The starting design is a 73-residue helical minibinder against a bacterial type II toxin-antitoxin mRNA interferase toxin of the RelE/StbE family.

Target: MTVRYSRRFRKQFQKLPVKTQLQFERRFNLFLADPRHPMLNIHALSGKYDQSLSMSVSGDVRAIFERQKDRAEILLLAIGTHSQLY

Starting design: QSKAVKKAKKEFKKQKKKHPKEYKKLLKKAEKMGKISEFMLLEILMGADSPELKEAARRYREALVAEAEAESQ

Computed backbone of the complex, before any changes:
Amino acid sequence: MTVRYSRRFRKQFQKLPVKTQLQFERRFNLFLADPRHPMLNIHALSGKYDQSLSMSVSGDVRAIFERQKDRAEILLLAIGTHSQLY
Amino acid sequence: QSKAVKKAKKEFKKQKKKHPKEYKKLLKKAEKMGKISEFMLLEILMGADSPELKEAARRYREALVAEAEAESQ
Repeated sequence: MTVRYSRRFRKQFQKLPVKTQLQFERRFNLFLADPRHPMLNIHALSGKYDQSLSMSVSGDVRAIFERQKDRAEILLLAIGTHSQLY
Repeated sequence: QSKAVKKAKKEFKKQKKKHPKEYKKLLKKAEKMGKISEFMLLEILMGADSPELKEAARRYREALVAEAEAESQ
């Protein structure tokens, strides 16, 4: 499993409170172990983020990512509140 | 920030200043590995050769995690 972070994601992530950064680590590790876990609220997106997935992180914060190439690679595209993402 | 986080951060800043070449080397390594925040960078710094920098990074990361967990309770 290879995980990559887009430039946009990196900029957004470092602005988040540490509590949110820690919660992202926990939720993403949970996703890697159990992608159907209900707390994650994984769902597919369309339009701007076509072929991407949304994962709940904390409160109104979502992480957007793509799973590619037989699910061997994950690209983190964006992270933020609903208003920051859409 | 808690008193524990402020204390650990202060000690980390002290050790960073004392070990500037090693800090820069590990920062470049962290950026190549996609460790993209201070919180994530501390994970890389816990592998430092300097014991003082290594321990300061470990304690700072531990304090940040403890504060985040306390806020969740």

Every structure here is computed, and every effect is judged from a modelled interface rather than measured.

The binder lies across a mostly helical face of the target. Its loop residues Ile36 and Ser37, with Phe39 and Met40 of helix 3, cover a patch around the target's Phe13 and Val18. Helix 4 runs past the target's Val18, Lys19 and Leu22, while binder Arg61 and Glu69 form salt bridges with target Glu25 and Arg26, respectively.

## Mutant 1: p.Phe39Gln

How does p.Phe39Gln compare with the starting design in affinity for the target?

Prediction: It falls short. The binder's Phe39 rests against target Val18, Gln21 and Leu22, and with glutamine no reliable complex emerges. A polar amide is probably a poor cover for this largely nonpolar patch.

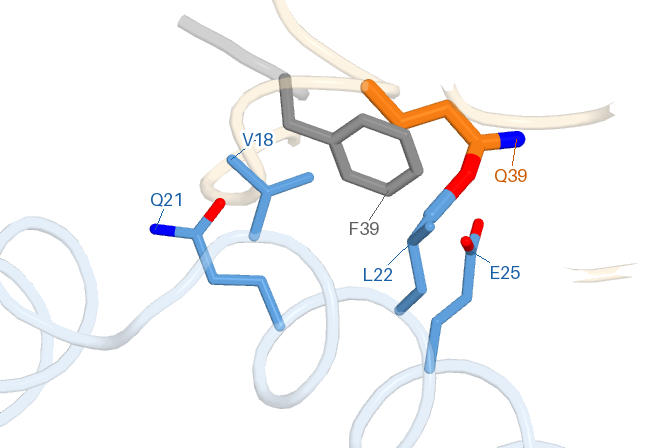
p.Phe39Gln near target Val18, Gln21 and Leu22, with the old side chain gray, the new one orange and target residues blue. Dashes in these pictures mark polar contacts in a single prediction; the text goes by what most predictions agree on, which may be fewer bonds.

## Mutant 2: p.Met33Ala

Does p.Met33Ala leave binding intact?

Prediction: Yes, and it improves it. Neither side chain at this helix 2 position touches the target consistently, and binder Val65 loses its packing against target Leu22, so the contacts do not explain the gain. This becomes the best design so far.

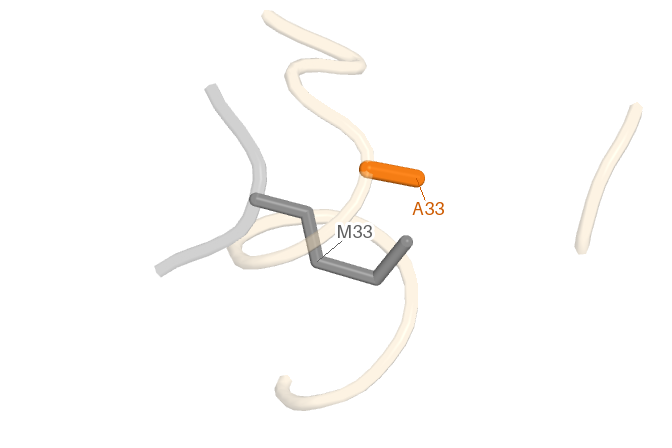
p.Met33Ala, with no target residue near enough to draw.

## Mutant 3: p.Phe39Leu

Does p.Phe39Leu weaken or strengthen association with the target?

Prediction: It weakens it greatly. The ring's packing against target Val18 and Leu22 gives way to an uncertain placement of the binder. Leucine is also hydrophobic, which suggests that the ring's size or flat shape matters too.

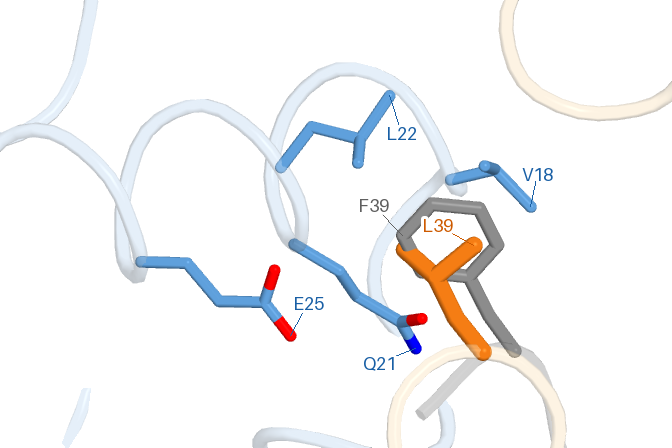
p.Phe39Leu beside target Val18, Gln21 and Leu22.

## Mutant 4: p.Arg61Lys

How does p.Arg61Lys compare with the best design so far?

Prediction: It falls far short. Arg61, on binder helix 4, only grazes target Glu25 at this stage, yet lysine leaves the docking unresolved. The charge is unchanged, so arginine's reach or broader hydrogen bonding may matter, though so light a contact hardly explains the loss.

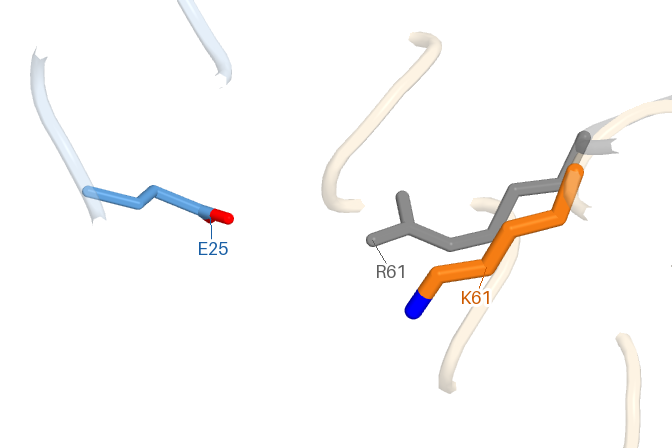
p.Arg61Lys near target Glu25.

## Mutant 5: p.Leu41Ala

Does binding survive p.Leu41Ala?

Prediction: Yes, and it improves. This helix 3 position makes no lasting target contact before or after, so any benefit is presumably indirect, perhaps in how the binder's helices settle together. The mutation is carried forward alongside p.Met33Ala.

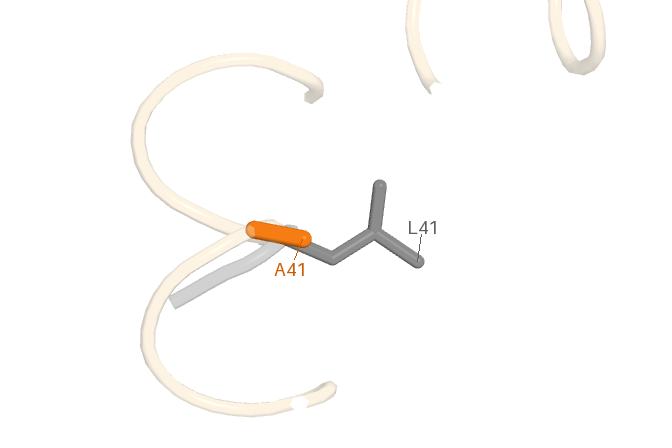
p.Leu41Ala, with no target residue within drawing range.

## Mutant 6: p.Gly34Asp

Does p.Gly34Asp loosen or tighten the association?

Prediction: It loosens it. Gly34, in the binder's loop, just brushes target Tyr5, whereas aspartate packs against Tyr5 and forms a salt bridge with target Arg10. The added contacts may not repay the loss of glycine's backbone freedom.

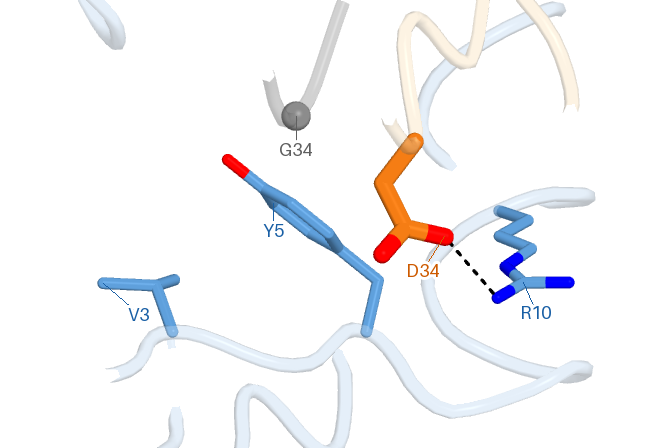
p.Gly34Asp near target Val3, Tyr5 and Arg10.

## Mutant 7: p.Gly34Tyr

How does p.Gly34Tyr measure up to the best design so far?

Prediction: It does much worse. In place of glycine's light touch on target Tyr5, there is no dependable bound arrangement. Together with the aspartate result, this suggests that the loop needs a very small or flexible residue here.

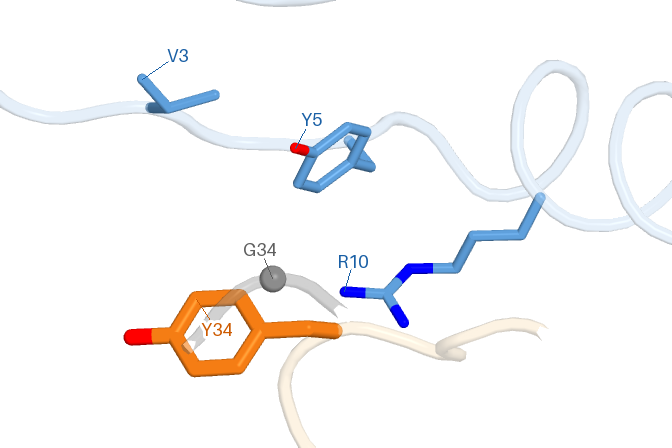
p.Gly34Tyr laid onto the earlier design's pose, near target Val3, Tyr5 and Arg10.

## Mutant 8: p.Lys35Phe

Does p.Lys35Phe leave binding intact?

Prediction: No, it impairs it. The binder's loop lysine makes glancing contact with target Glu25, and phenylalanine finds no steady partner. Removing a positive charge near that carboxylate may cost some attraction.

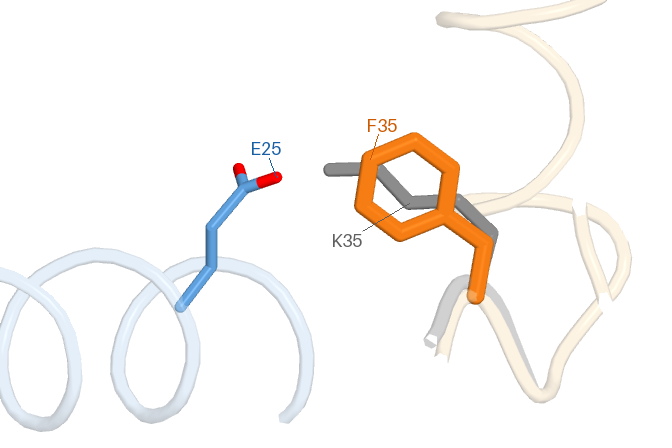
p.Lys35Phe near target Glu25.

## Mutant 9: p.Met40Ala

Does p.Met40Ala weaken or strengthen the association?

Prediction: It weakens it sharply. The binder's Met40 lies against target Phe13, and alanine loses that contact. A methyl group is apparently too short to cover the ring as methionine's long, pliable side chain does.

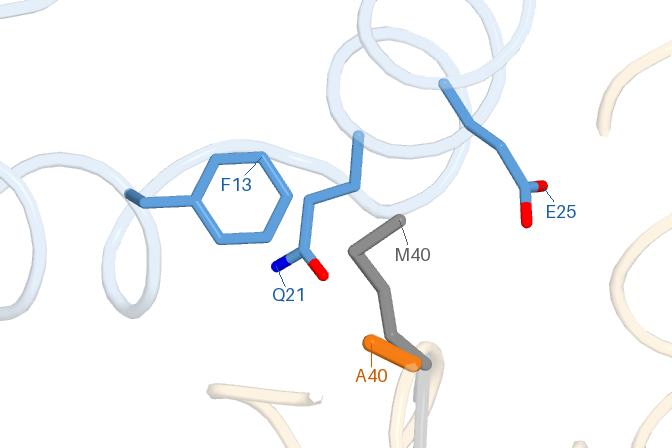
p.Met40Ala near target Phe13, Gln21 and Glu25.

## Mutant 10: p.Ile36Lys

Where does p.Ile36Lys stand against the best design so far?

Prediction: Far behind. Ile36 nestles among target Tyr5, Phe9, Arg10 and Phe13, and its backbone hydrogen-bonds to target Gln14. With lysine, the binder has no convincing placement. A positive charge probably suits neither the aromatic cluster nor the neighboring arginine.

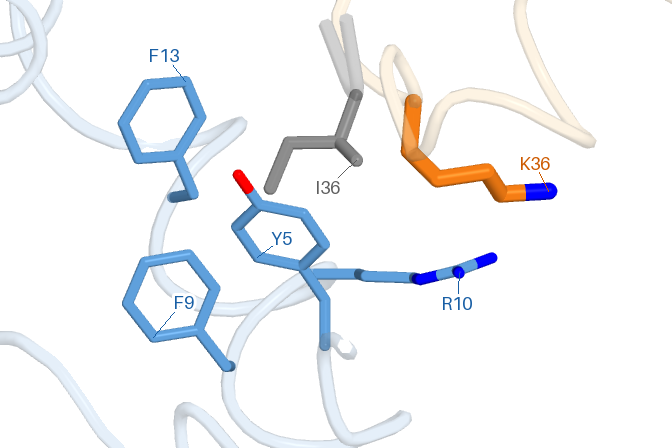
p.Ile36Lys among target Tyr5, Phe9, Arg10 and Phe13.

## Mutant 11: p.Glu43Ile

Is binding preserved with p.Glu43Ile?

Prediction: No, it is severely impaired. Glu43, on binder helix 3, sits close to the like-charged target Glu25. Isoleucine removes that apparent repulsion, yet yields no trustworthy complex. The target contacts do not account for this.

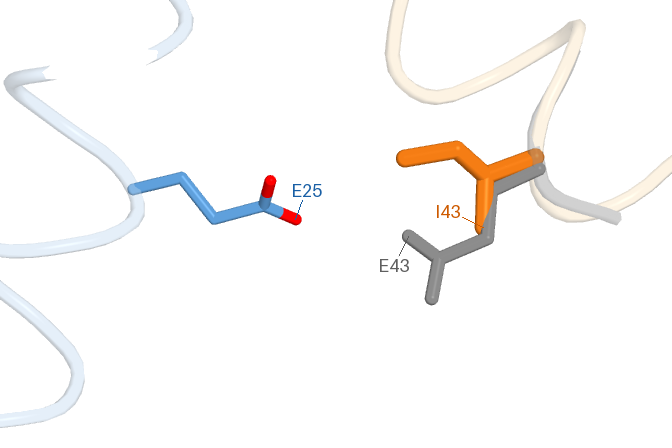
p.Glu43Ile laid onto the earlier design's pose, near target Glu25.

## Mutant 12: p.Ser72Ile

Does p.Ser72Ile weaken or strengthen the association?

Prediction: It strengthens it greatly. Near the end of binder helix 4, serine scarcely reaches target Lys19, while isoleucine packs against both Lys19 and Gln23. These polar residues have hydrocarbon stems, which a larger nonpolar side chain can plausibly cover. The mutation joins the two alanines in the best design so far.

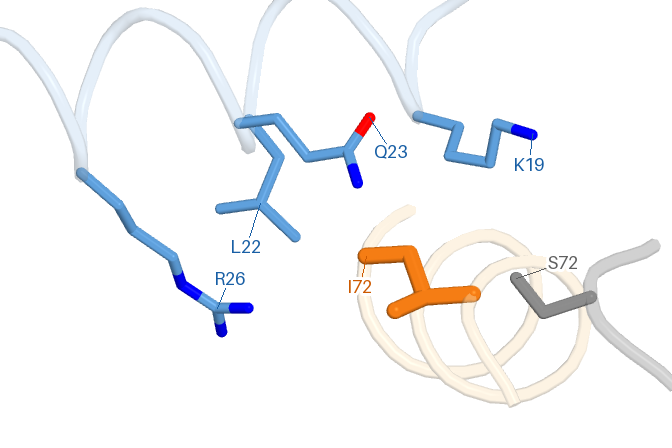
p.Ser72Ile near target Lys19, Leu22, Gln23 and Arg26.

## Mutant 13: p.Glu43Arg

How does p.Glu43Arg compare with the best design so far?

Prediction: It falls well short, by a large margin. Arginine turns the like-charge pairing with target Glu25 into a salt bridge, so the contacts point the opposite way from the outcome. Since isoleucine also loses, glutamate may have a role within the binder, perhaps in balancing nearby positive charges.

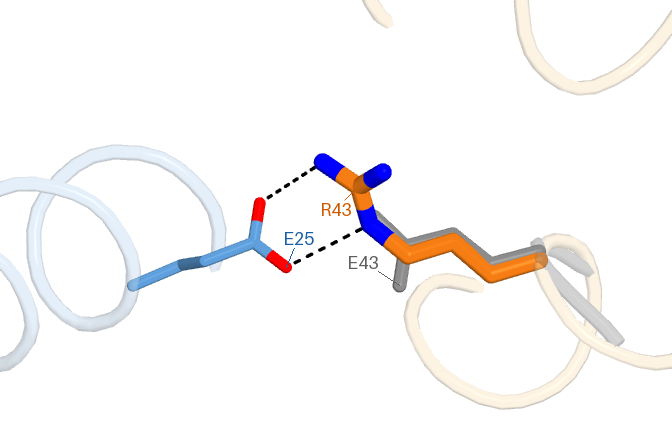
p.Glu43Arg beside target Glu25.

## Mutant 14: p.Glu71Gln

Does p.Glu71Gln leave binding intact?

Prediction: Yes, essentially untouched. Both side chains at this helix 4 position merely skim target Lys19, so the negative charge seems to contribute little. With no clear gain, Glu71 stays.

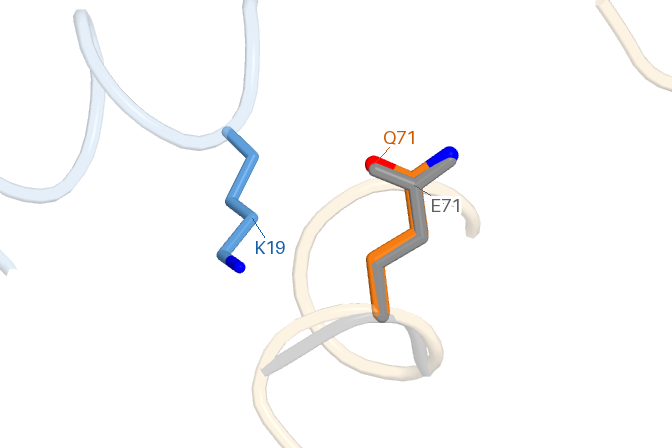
p.Glu71Gln near target Lys19.

## Mutant 15: p.Ile44Phe

Does p.Ile44Phe loosen or tighten the association?

Prediction: It loosens it. Neither residue at this helix 3 position has a regular target contact, so the interface offers no direct explanation. The larger ring may disturb the binder's own packing.

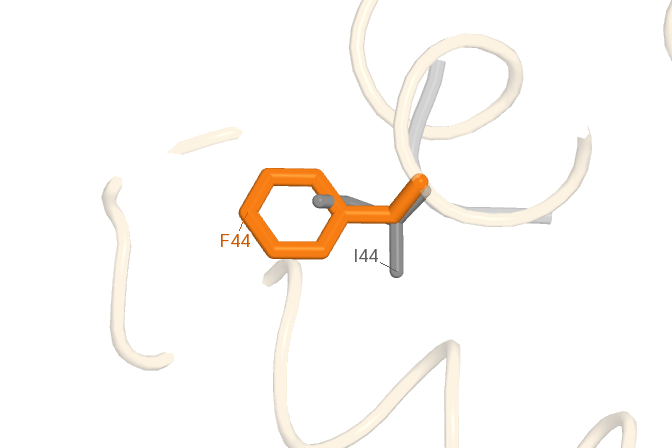
p.Ile44Phe, with no target residue close enough to show.

## Mutant 16: p.Phe39Arg

How does p.Phe39Arg fare against the best design so far?

Prediction: Much worse. Phenylalanine again covers target Val18, Gln21 and Leu22, and arginine leaves the binding mode undetermined. Like glutamine and leucine, it lacks the broad nonpolar ring that this patch appears to prefer.

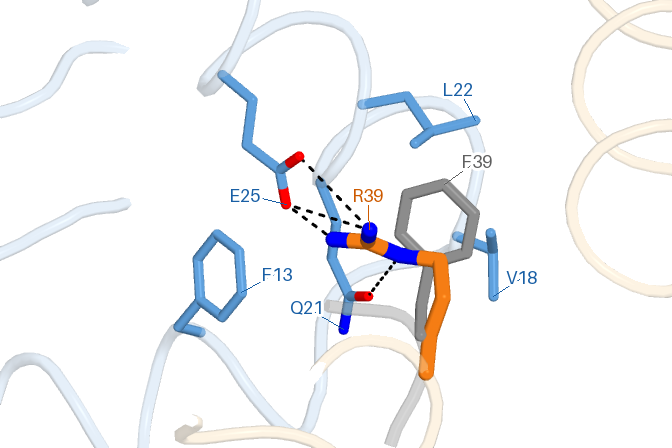
p.Phe39Arg near target Phe13, Val18, Gln21, Leu22 and Glu25.

## Mutant 17: p.Val65Ala

Does binding hold up with p.Val65Ala?

Prediction: No, it suffers. Valine and alanine on binder helix 4 both make only marginal contact with target Leu22, so the contacts say little about why. Valine's extra bulk may help support the surrounding side chains.

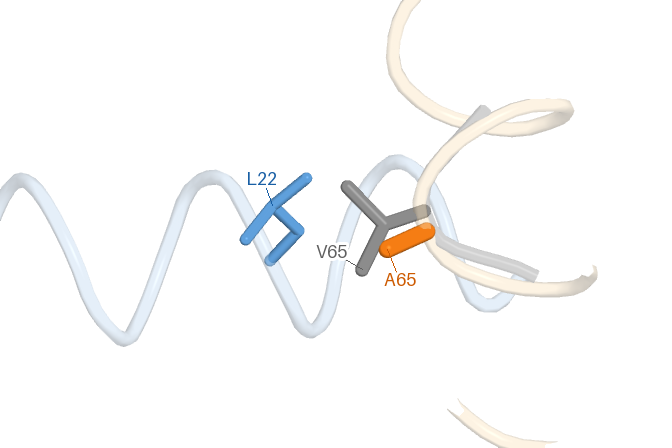
p.Val65Ala near target Leu22.

## What the target wants

The best design overall is p.Met33Ala/p.Leu41Ala/p.Ser72Ile. It has a confidently modelled interface and is predicted to bind far better than the starting design.

Final design: QSKAVKKAKKEFKKQKKKHPKEYKKLLKKAEKAGKISEFMALEILMGADSPELKEAARRYREALVAEAEAEIQ

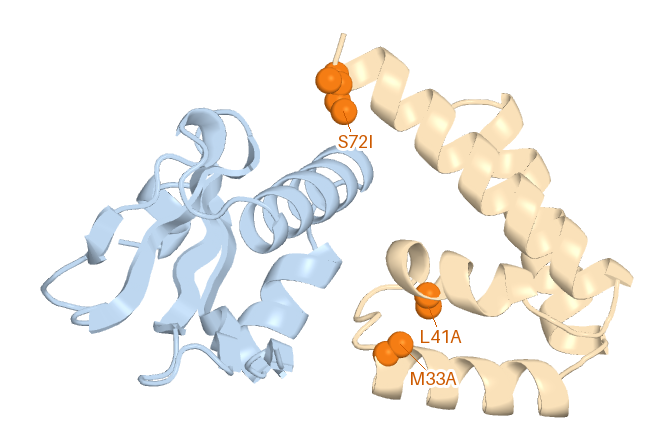
The whole final complex, with the target pale blue, the binder pale orange and the side chains that differ from the start as orange spheres.

The predictions favor a hydrophobic center: binder Ile36 in the aromatic cluster of target Tyr5, Phe9 and Phe13, a long nonpolar Met40 against Phe13, and a phenylalanine at binder position 39 over target Val18, Gln21 and Leu22. Extending nonpolar coverage to target Lys19 and Gln23 with binder Ile72 gives the largest predicted gain.

Around that center, they favor arginine over lysine at binder position 61, opposite target Glu25, and keeping binder Gly34, Lys35, Glu43, Ile44 and Val65. Alanine is preferred at binder positions 33 and 41, away from direct contact, while position 71 accepts glutamate or glutamine. Binder Ser37 hydrogen-bonds to target Gln21, Leu64 and Ala68 pack against target Val18, and Glu69 pairs with target Arg26, but none of these is tested by mutation.

The predictions argue against shrinking the central side chains, making them polar or charged, or adding bulk at the loop glycine. They also caution against trusting a new salt bridge on sight, since those introduced at binder positions 34 and 43 both come with weaker predicted binding.